# Binding a PepSY-like protein from Brachyspira

A tyrosine lies on the target's sheet, in a site that mixes aromatic side chains with charged ones. The target is a putative beta-lactamase-inhibitor-like PepSY-like domain-containing protein from Brachyspira, and the binder is a helical minibinder of 64 residues. Every structure and binding outcome here comes from computation, with nothing measured.

Target sequence: MTNSLNLFIKITPSQLPENIRRFIASNYSKAKIVYIDKVKDQYEIKLSNGTYINFDKNGAWNYISSDDKLSENILPKTIASKIKNIMKKYNNAYVFEISKRIEFYRIRLTNSLEICIKNNGQLIIA

Starting binder: MLSPEIIAEFYEALKEELGEEKARKIASYASLDKEANEALKRQGITPQEMKVALRIKDRFERLR

Co-folded model of the target and the binder:
Amino acid sequence: MTNSLNLFIKITPSQLPENIRRFIASNYSKAKIVYIDKVKDQYEIKLSNGTYINFDKNGAWNYISSDDKLSENILPKTIASKIKNIMKKYNNAYVFEISKRIEFYRIRLTNSLEICIKNNGQLIIA
Amino acid sequence: MLSPEIIAEFYEALKEELGEEKARKIASYASLDKEANEALKRQGITPQEMKVALRIKDRFERLR
Repeated sequence: MTNSLNLFIKITPSQLPENIRRFIASNYSKAKIVYIDKVKDQYEIKLSNGTYINFDKNGAWNYISSDDKLSENILPKTIASKIKNIMKKYNNAYVFEISKRIEFYRIRLTNSLEICIKNNGQLIIA
Repeated sequence: MLSPEIIAEFYEALKEELGEEKARKIASYASLDKEANEALKRQGITPQEMKVALRIKDRFERLR
């Protein structure tokens, strides 16, 4: 379909909400913004280190993925710790994608598994 | 449920990133679950290409 609804609008970094710019500067200081797609009230950002991050209208991230292994630095410590324990079972796989939903995190591994962890750390069996 | 317009945009985004042949294969699955992943692997979709497809799918799921 060549005549899309123009759901994606490329914007410049100066058009990003300030809190998103600060989040990237603080957490990805060594990476540069490659492009920004604005879709409705969401901002999808590609970084030069192969990271994709989506932010909602309030500047909260709700999706992150990487071409390689993800850093868990932006996760709550309890969620990051739970993932670390789970990954002990999967020595040949790593987490490449995390989605934050209202009540849980969905984590995707390179072995095609999905793991859902409630905000309180409780696993949802996949 | 994605609208017809969003489904069309999903397919176009797949084509742009992966080419028409692979986009058609991926778009033939209603979900990209473990079974679909295994079938797509047998059809020549690489692990990296599967990551791209999953990212694009999630992007459009956020639009519903």

That tyrosine is target Y63, and the binder's fourth helix runs across it.

## Helix 4 and the target's sheet

How does L54Y affect the thermodynamic favourability of binding? It is predicted to go up. Binder L54 rests against target R108, and tyrosine keeps that contact while also reaching target F96, probably because its broad ring can span both. Elsewhere, binder N37 gains a hydrogen bond to target S112, while binder E9 loses one to target L5. This design becomes the current lead.

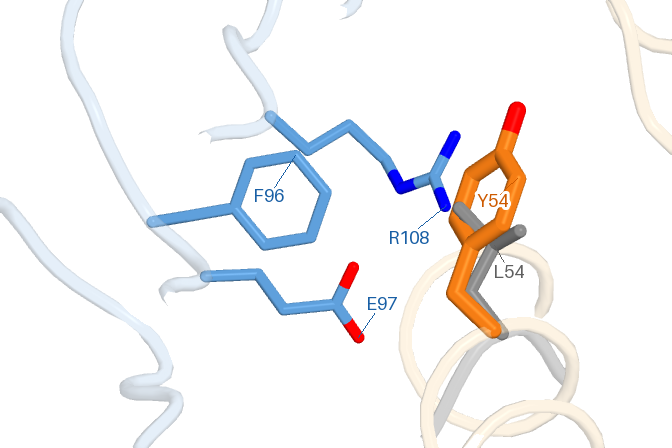
L54Y near target F96, E97 and R108, with the old side chain gray, the new one orange and target residues blue. Throughout, dashed lines are the polar contacts of just the one model drawn; the discussion ignores those that don't recur across predictions.

Would D58R disrupt binding to the target? Yes, predicted binding is severely disrupted. Binder D58 lies against target Y63, hydrogen-bonds to S99 and forms salt bridges with R101 and R106. With arginine, the binder has no reliable placement, plausibly because a positive charge now faces the target's arginines. D58 stays.

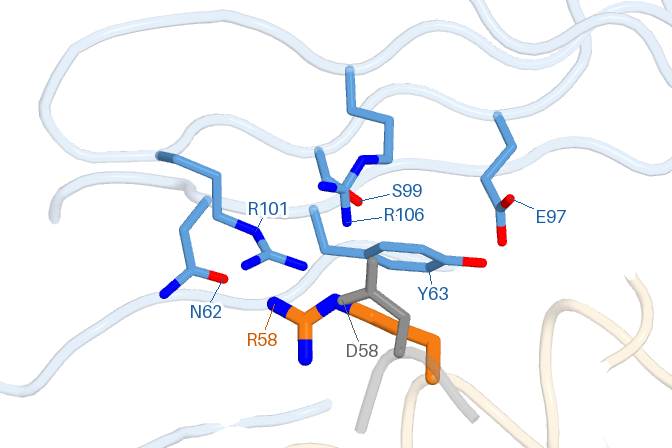
D58R with target Y63, S99, R101 and R106.

Would you keep the R59P design or drop it? Drop it; modelled binding suffers. Binder R59 touches target F8 and pairs with E44, whereas proline holds no lasting contact and may also strain the helix. Binder R55 picks up a salt bridge to target E44, but binder R62 slips off target N54 and Y63.

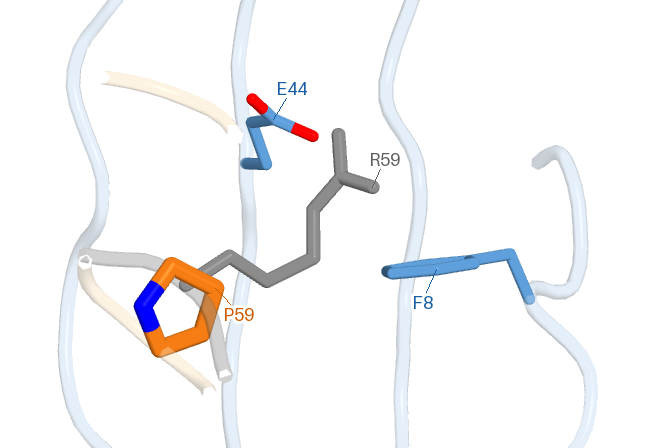
R59P beside target F8 and E44.

Will R62S let the binder engage the target more strongly? No, less strongly, the prediction says. Binder R62 forms a salt bridge with target E44 and lies along N54 and Y63. Serine seems too short to reach them and makes no consistent contact, so the current lead keeps arginine.

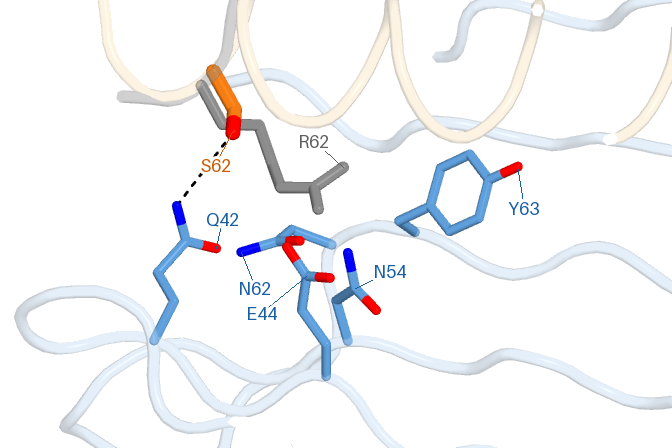
R62S near target E44, N54 and Y63.

Is this binder improved by K51L? It appears not; computed binding worsens greatly. Binder K51 hydrogen-bonds to the backbone of target D67 and leans on F96. Leucine cannot donate that bond, which may be why the design finds no dependable pose. K51 is retained.

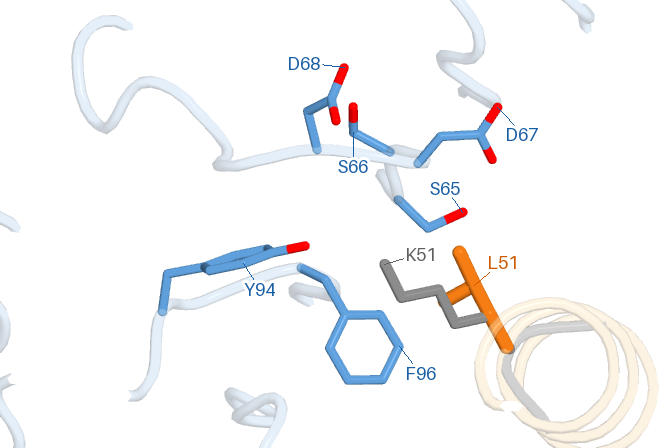
K51L, laid onto the earlier design's pose, near target S66, D67 and F96.

## Helix 1, helix 3 and the helix 4 face

What does I6E do to the favourability of binding? It goes up in the prediction. Neither side chain at this helix 1 position stays in contact with the target. Binder L63 gains target Q42 but leaves L7 and K40, and binder F60 also leaves L7. These shifts do not explain the gain. I6E joins L54Y in the current lead.

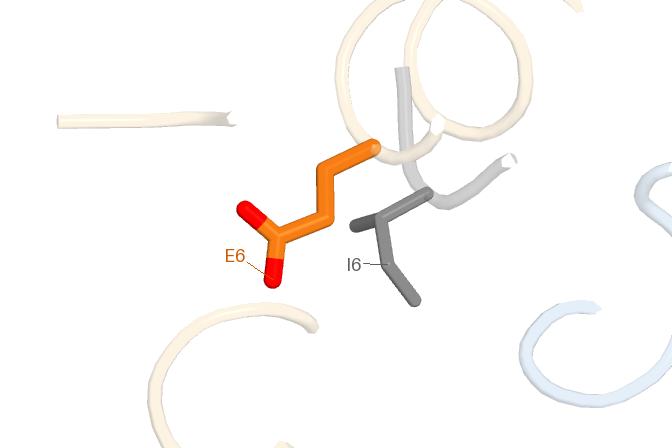
I6E, with no target residue close enough to draw.

Would E9K disrupt binding? No, modelled binding looks undisturbed. Binder E9 sits against target L5 and has a backbone hydrogen bond with target N6, while lysine only grazes L5. Tolerating a charge reversal suggests that charge matters little here. The current lead is unchanged.

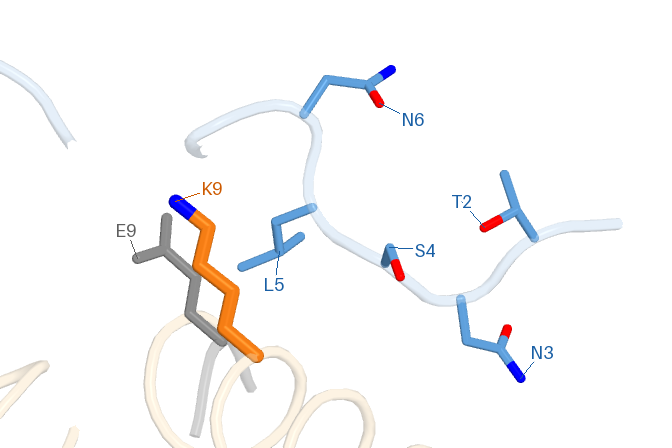
E9K beside target S4, L5 and N6.

Would you keep E12Q+Y54R or drop it? Drop it; predicted binding suffers badly. Binder E12 only brushes target N6, while binder Y54 covers target F96 and R108. The edited binder cannot be placed with confidence. An arginine beside target R108 is the likelier culprit, though this design cannot separate the edits.

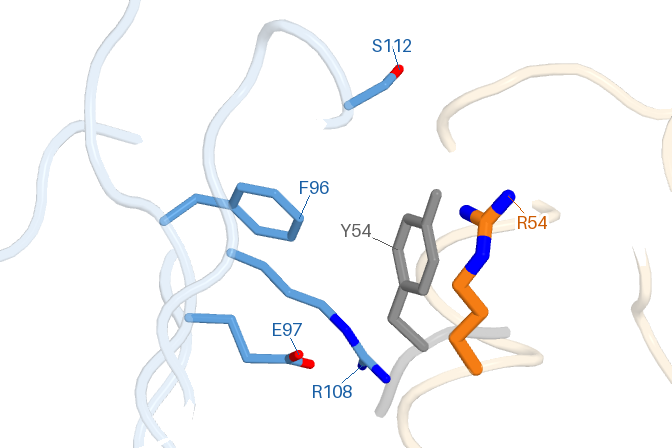
Y54R near target F96, E97 and R108.

Will N37Q let the binder hold the target more strongly? No, it is expected to bind about as strongly. On helix 3, glutamine hydrogen-bonds to target S112 just as asparagine does, so the longer amide seems to add nothing. The edit is not carried forward.

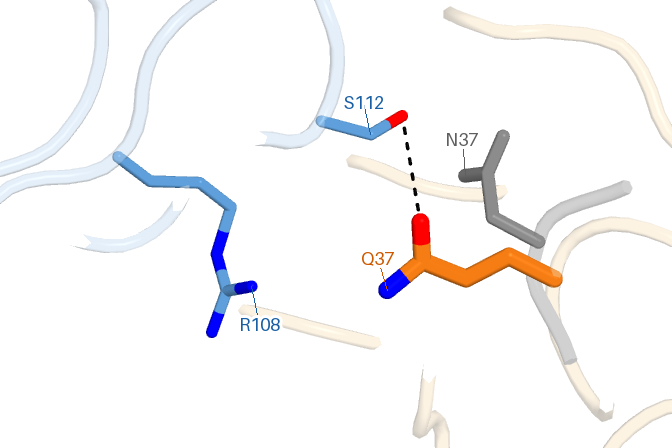
N37Q with target R108 and S112.

Is the binder improved by E9T+R62M? It appears not; computed binding worsens. Binder T9 merely skims target S4 and L5, without the earlier bond to N6. Binder M62 settles against target N62 and R101 instead of N54 and Y63, and the pose shifts. The earlier R62S and E9K designs point toward the lost arginine, but neither edit is isolated here. Both are set aside.

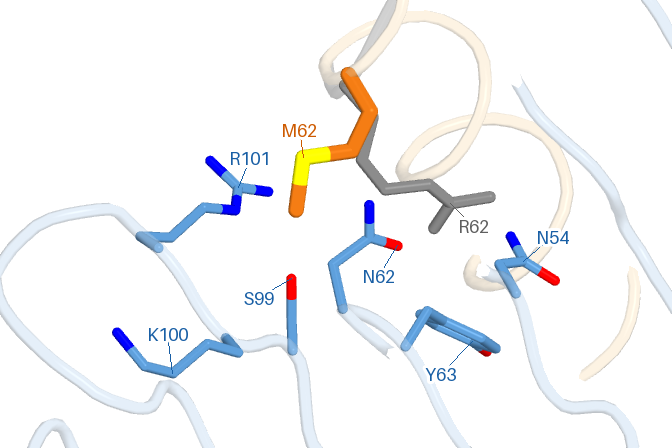
R62M among target N54, N62, Y63 and R101.

## Around target F96

How does E9H+K51L affect the favourability of binding? It is predicted to fall sharply. In the current lead, binder E9 meets target L5 and N6, and binder K51 meets target D67 and F96. With both replaced, no trustworthy pose emerges. K51L alone is similarly damaging, so it could account for the loss. Neither edit is kept.

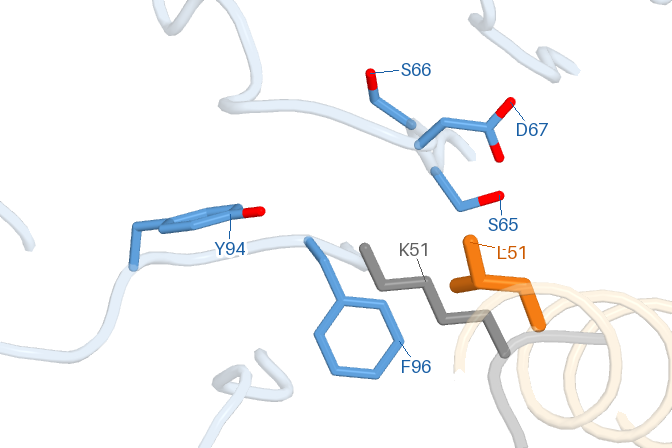
K51L near target D67, Y94 and F96.

Would Y54Q disrupt binding to the target? Yes, and heavily, in the model. Glutamine replaces the ring that lies against target F96 and R108, and the binder's placement becomes uncertain. Since leucine supports a pose and tyrosine does better, this spot seems to need nonpolar bulk. Y54 stays.

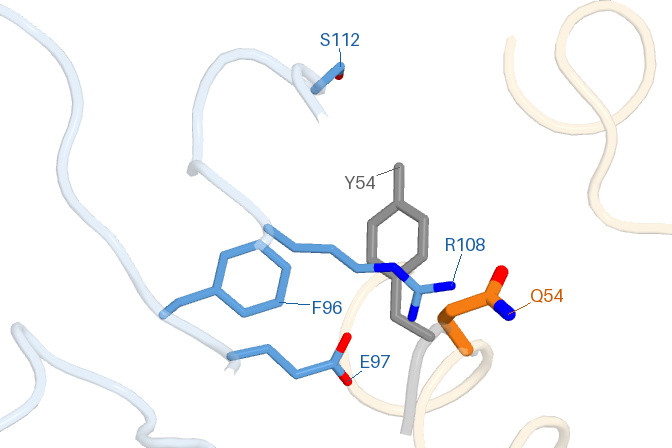
Y54Q beside target F96 and R108.

Would you keep K51R or drop it? Either way; predicted binding hardly shifts. Arginine still rests on target F96 and hydrogen-bonds to the backbone of target S66 in place of D67. Set beside K51L, this suggests that a long, positive hydrogen-bond donor is what counts. The current lead retains lysine.

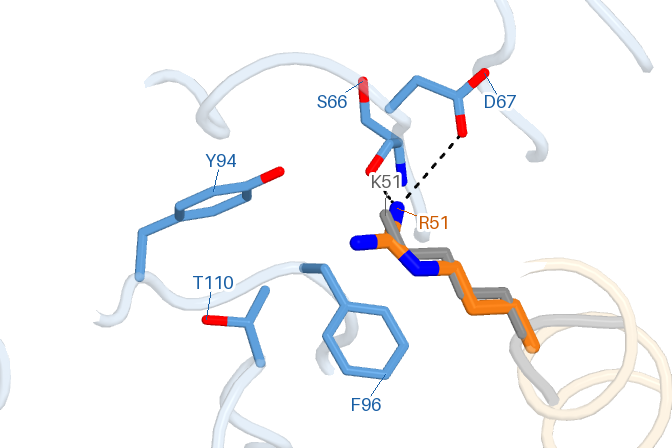
K51R with target S66, D67 and F96.

## The interface margins and target Y52

Will N37V+F60I let the binder engage the target more strongly? Yes, more strongly, by prediction. Binder V37 gives up the hydrogen bond to target S112 for a glancing touch, and binder I60 lacks the contact F60 makes with target N6. Binder E9 gains a hydrogen bond to N6. These contacts do not clearly explain the improvement, and neither edit can be credited alone. Both enter the current lead.

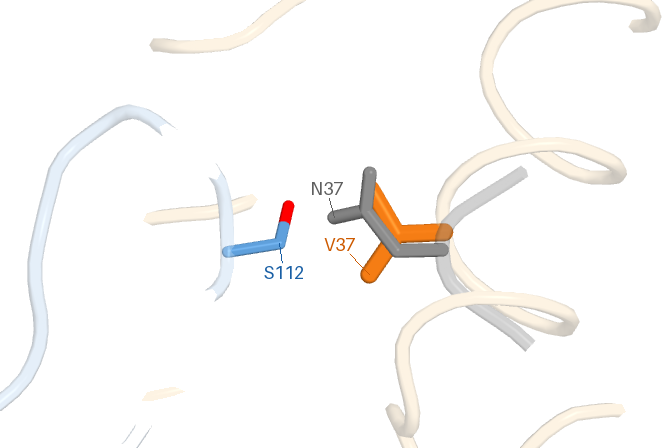
N37V beside target S112.

Is this binder improved by R55N? It appears not; modelled binding is far worse. Binder R55 hydrogen-bonds to target Y52 and lies across Y52 and Y63. Asparagine keeps Y63 and bonds to target N54, but seems too short to bridge the rings. The pose shifts, and despite new contacts elsewhere, binder K51, R59 and R62 lose target D67, F8 and N54, respectively. R55 stays.

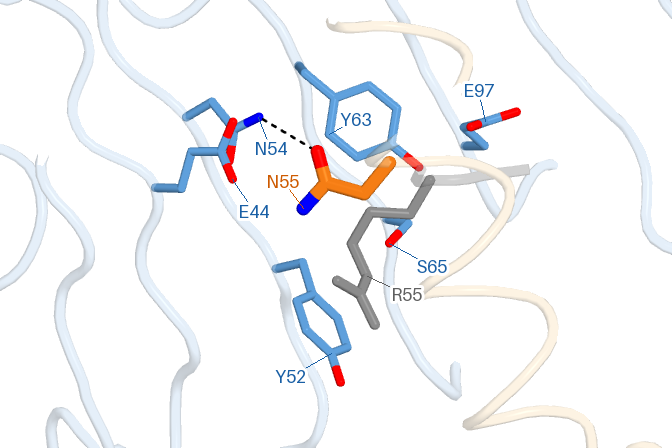
R55N among target Y52, N54 and Y63.

How is the favourability of binding affected by S31R? It is essentially unaffected in the prediction. Neither serine nor arginine in this binder loop keeps a contact with the target, which fits the neutral result. The current lead stands.

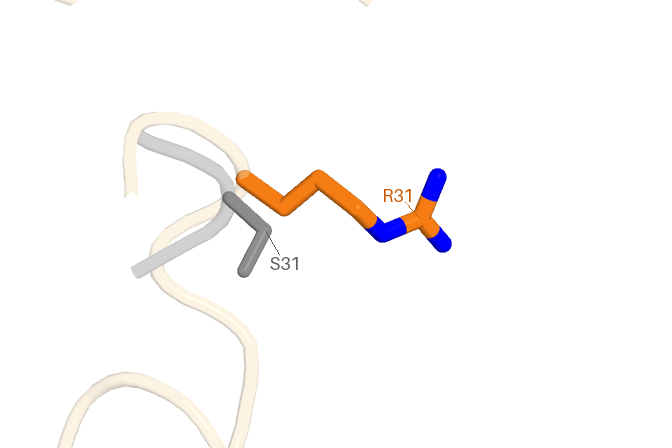
S31R, with no target residue near enough to show.

## The whole interface

The best design overall carries I6E+N37V+L54Y+F60I. It is predicted to bind far better than the start, with a confidently modelled interface.

Its sequence: MLSPEEIAEFYEALKEELGEEKARKIASYASLDKEAVEALKRQGITPQEMKVAYRIKDRIERLR

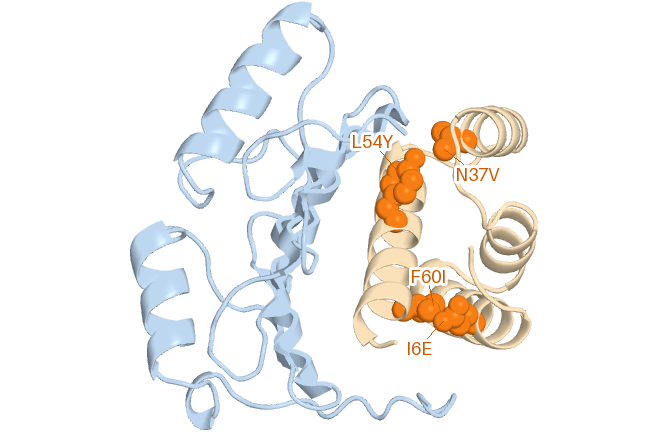
The final complex, with the target pale blue, the binder pale orange and side chains that differ from the start as orange spheres.

What does this target want from a binder? The predictions favour an interface carried by helix 4. Binder position 51 suits lysine or arginine, reaching the target backbone at S66 or D67, and position 54 suits tyrosine against target F96 and R108. Position 58 calls for an acid facing target R101 and R106, which binder E61 also pairs with in the final design. Arginine is favoured at binder position 55 across target Y52 and Y63, at 59 beside F8 and E44, and at 62 along N54 and Y63.

Away from this core, binder positions 9, 31 and 37 tolerate change, and the predictions favour I6E and the combined N37V+F60I for reasons the contacts leave unclear. They argue against leucine at binder position 51, glutamine or probably arginine at 54, a positive charge at 58, proline at 59, and short polar side chains at 55 or 62.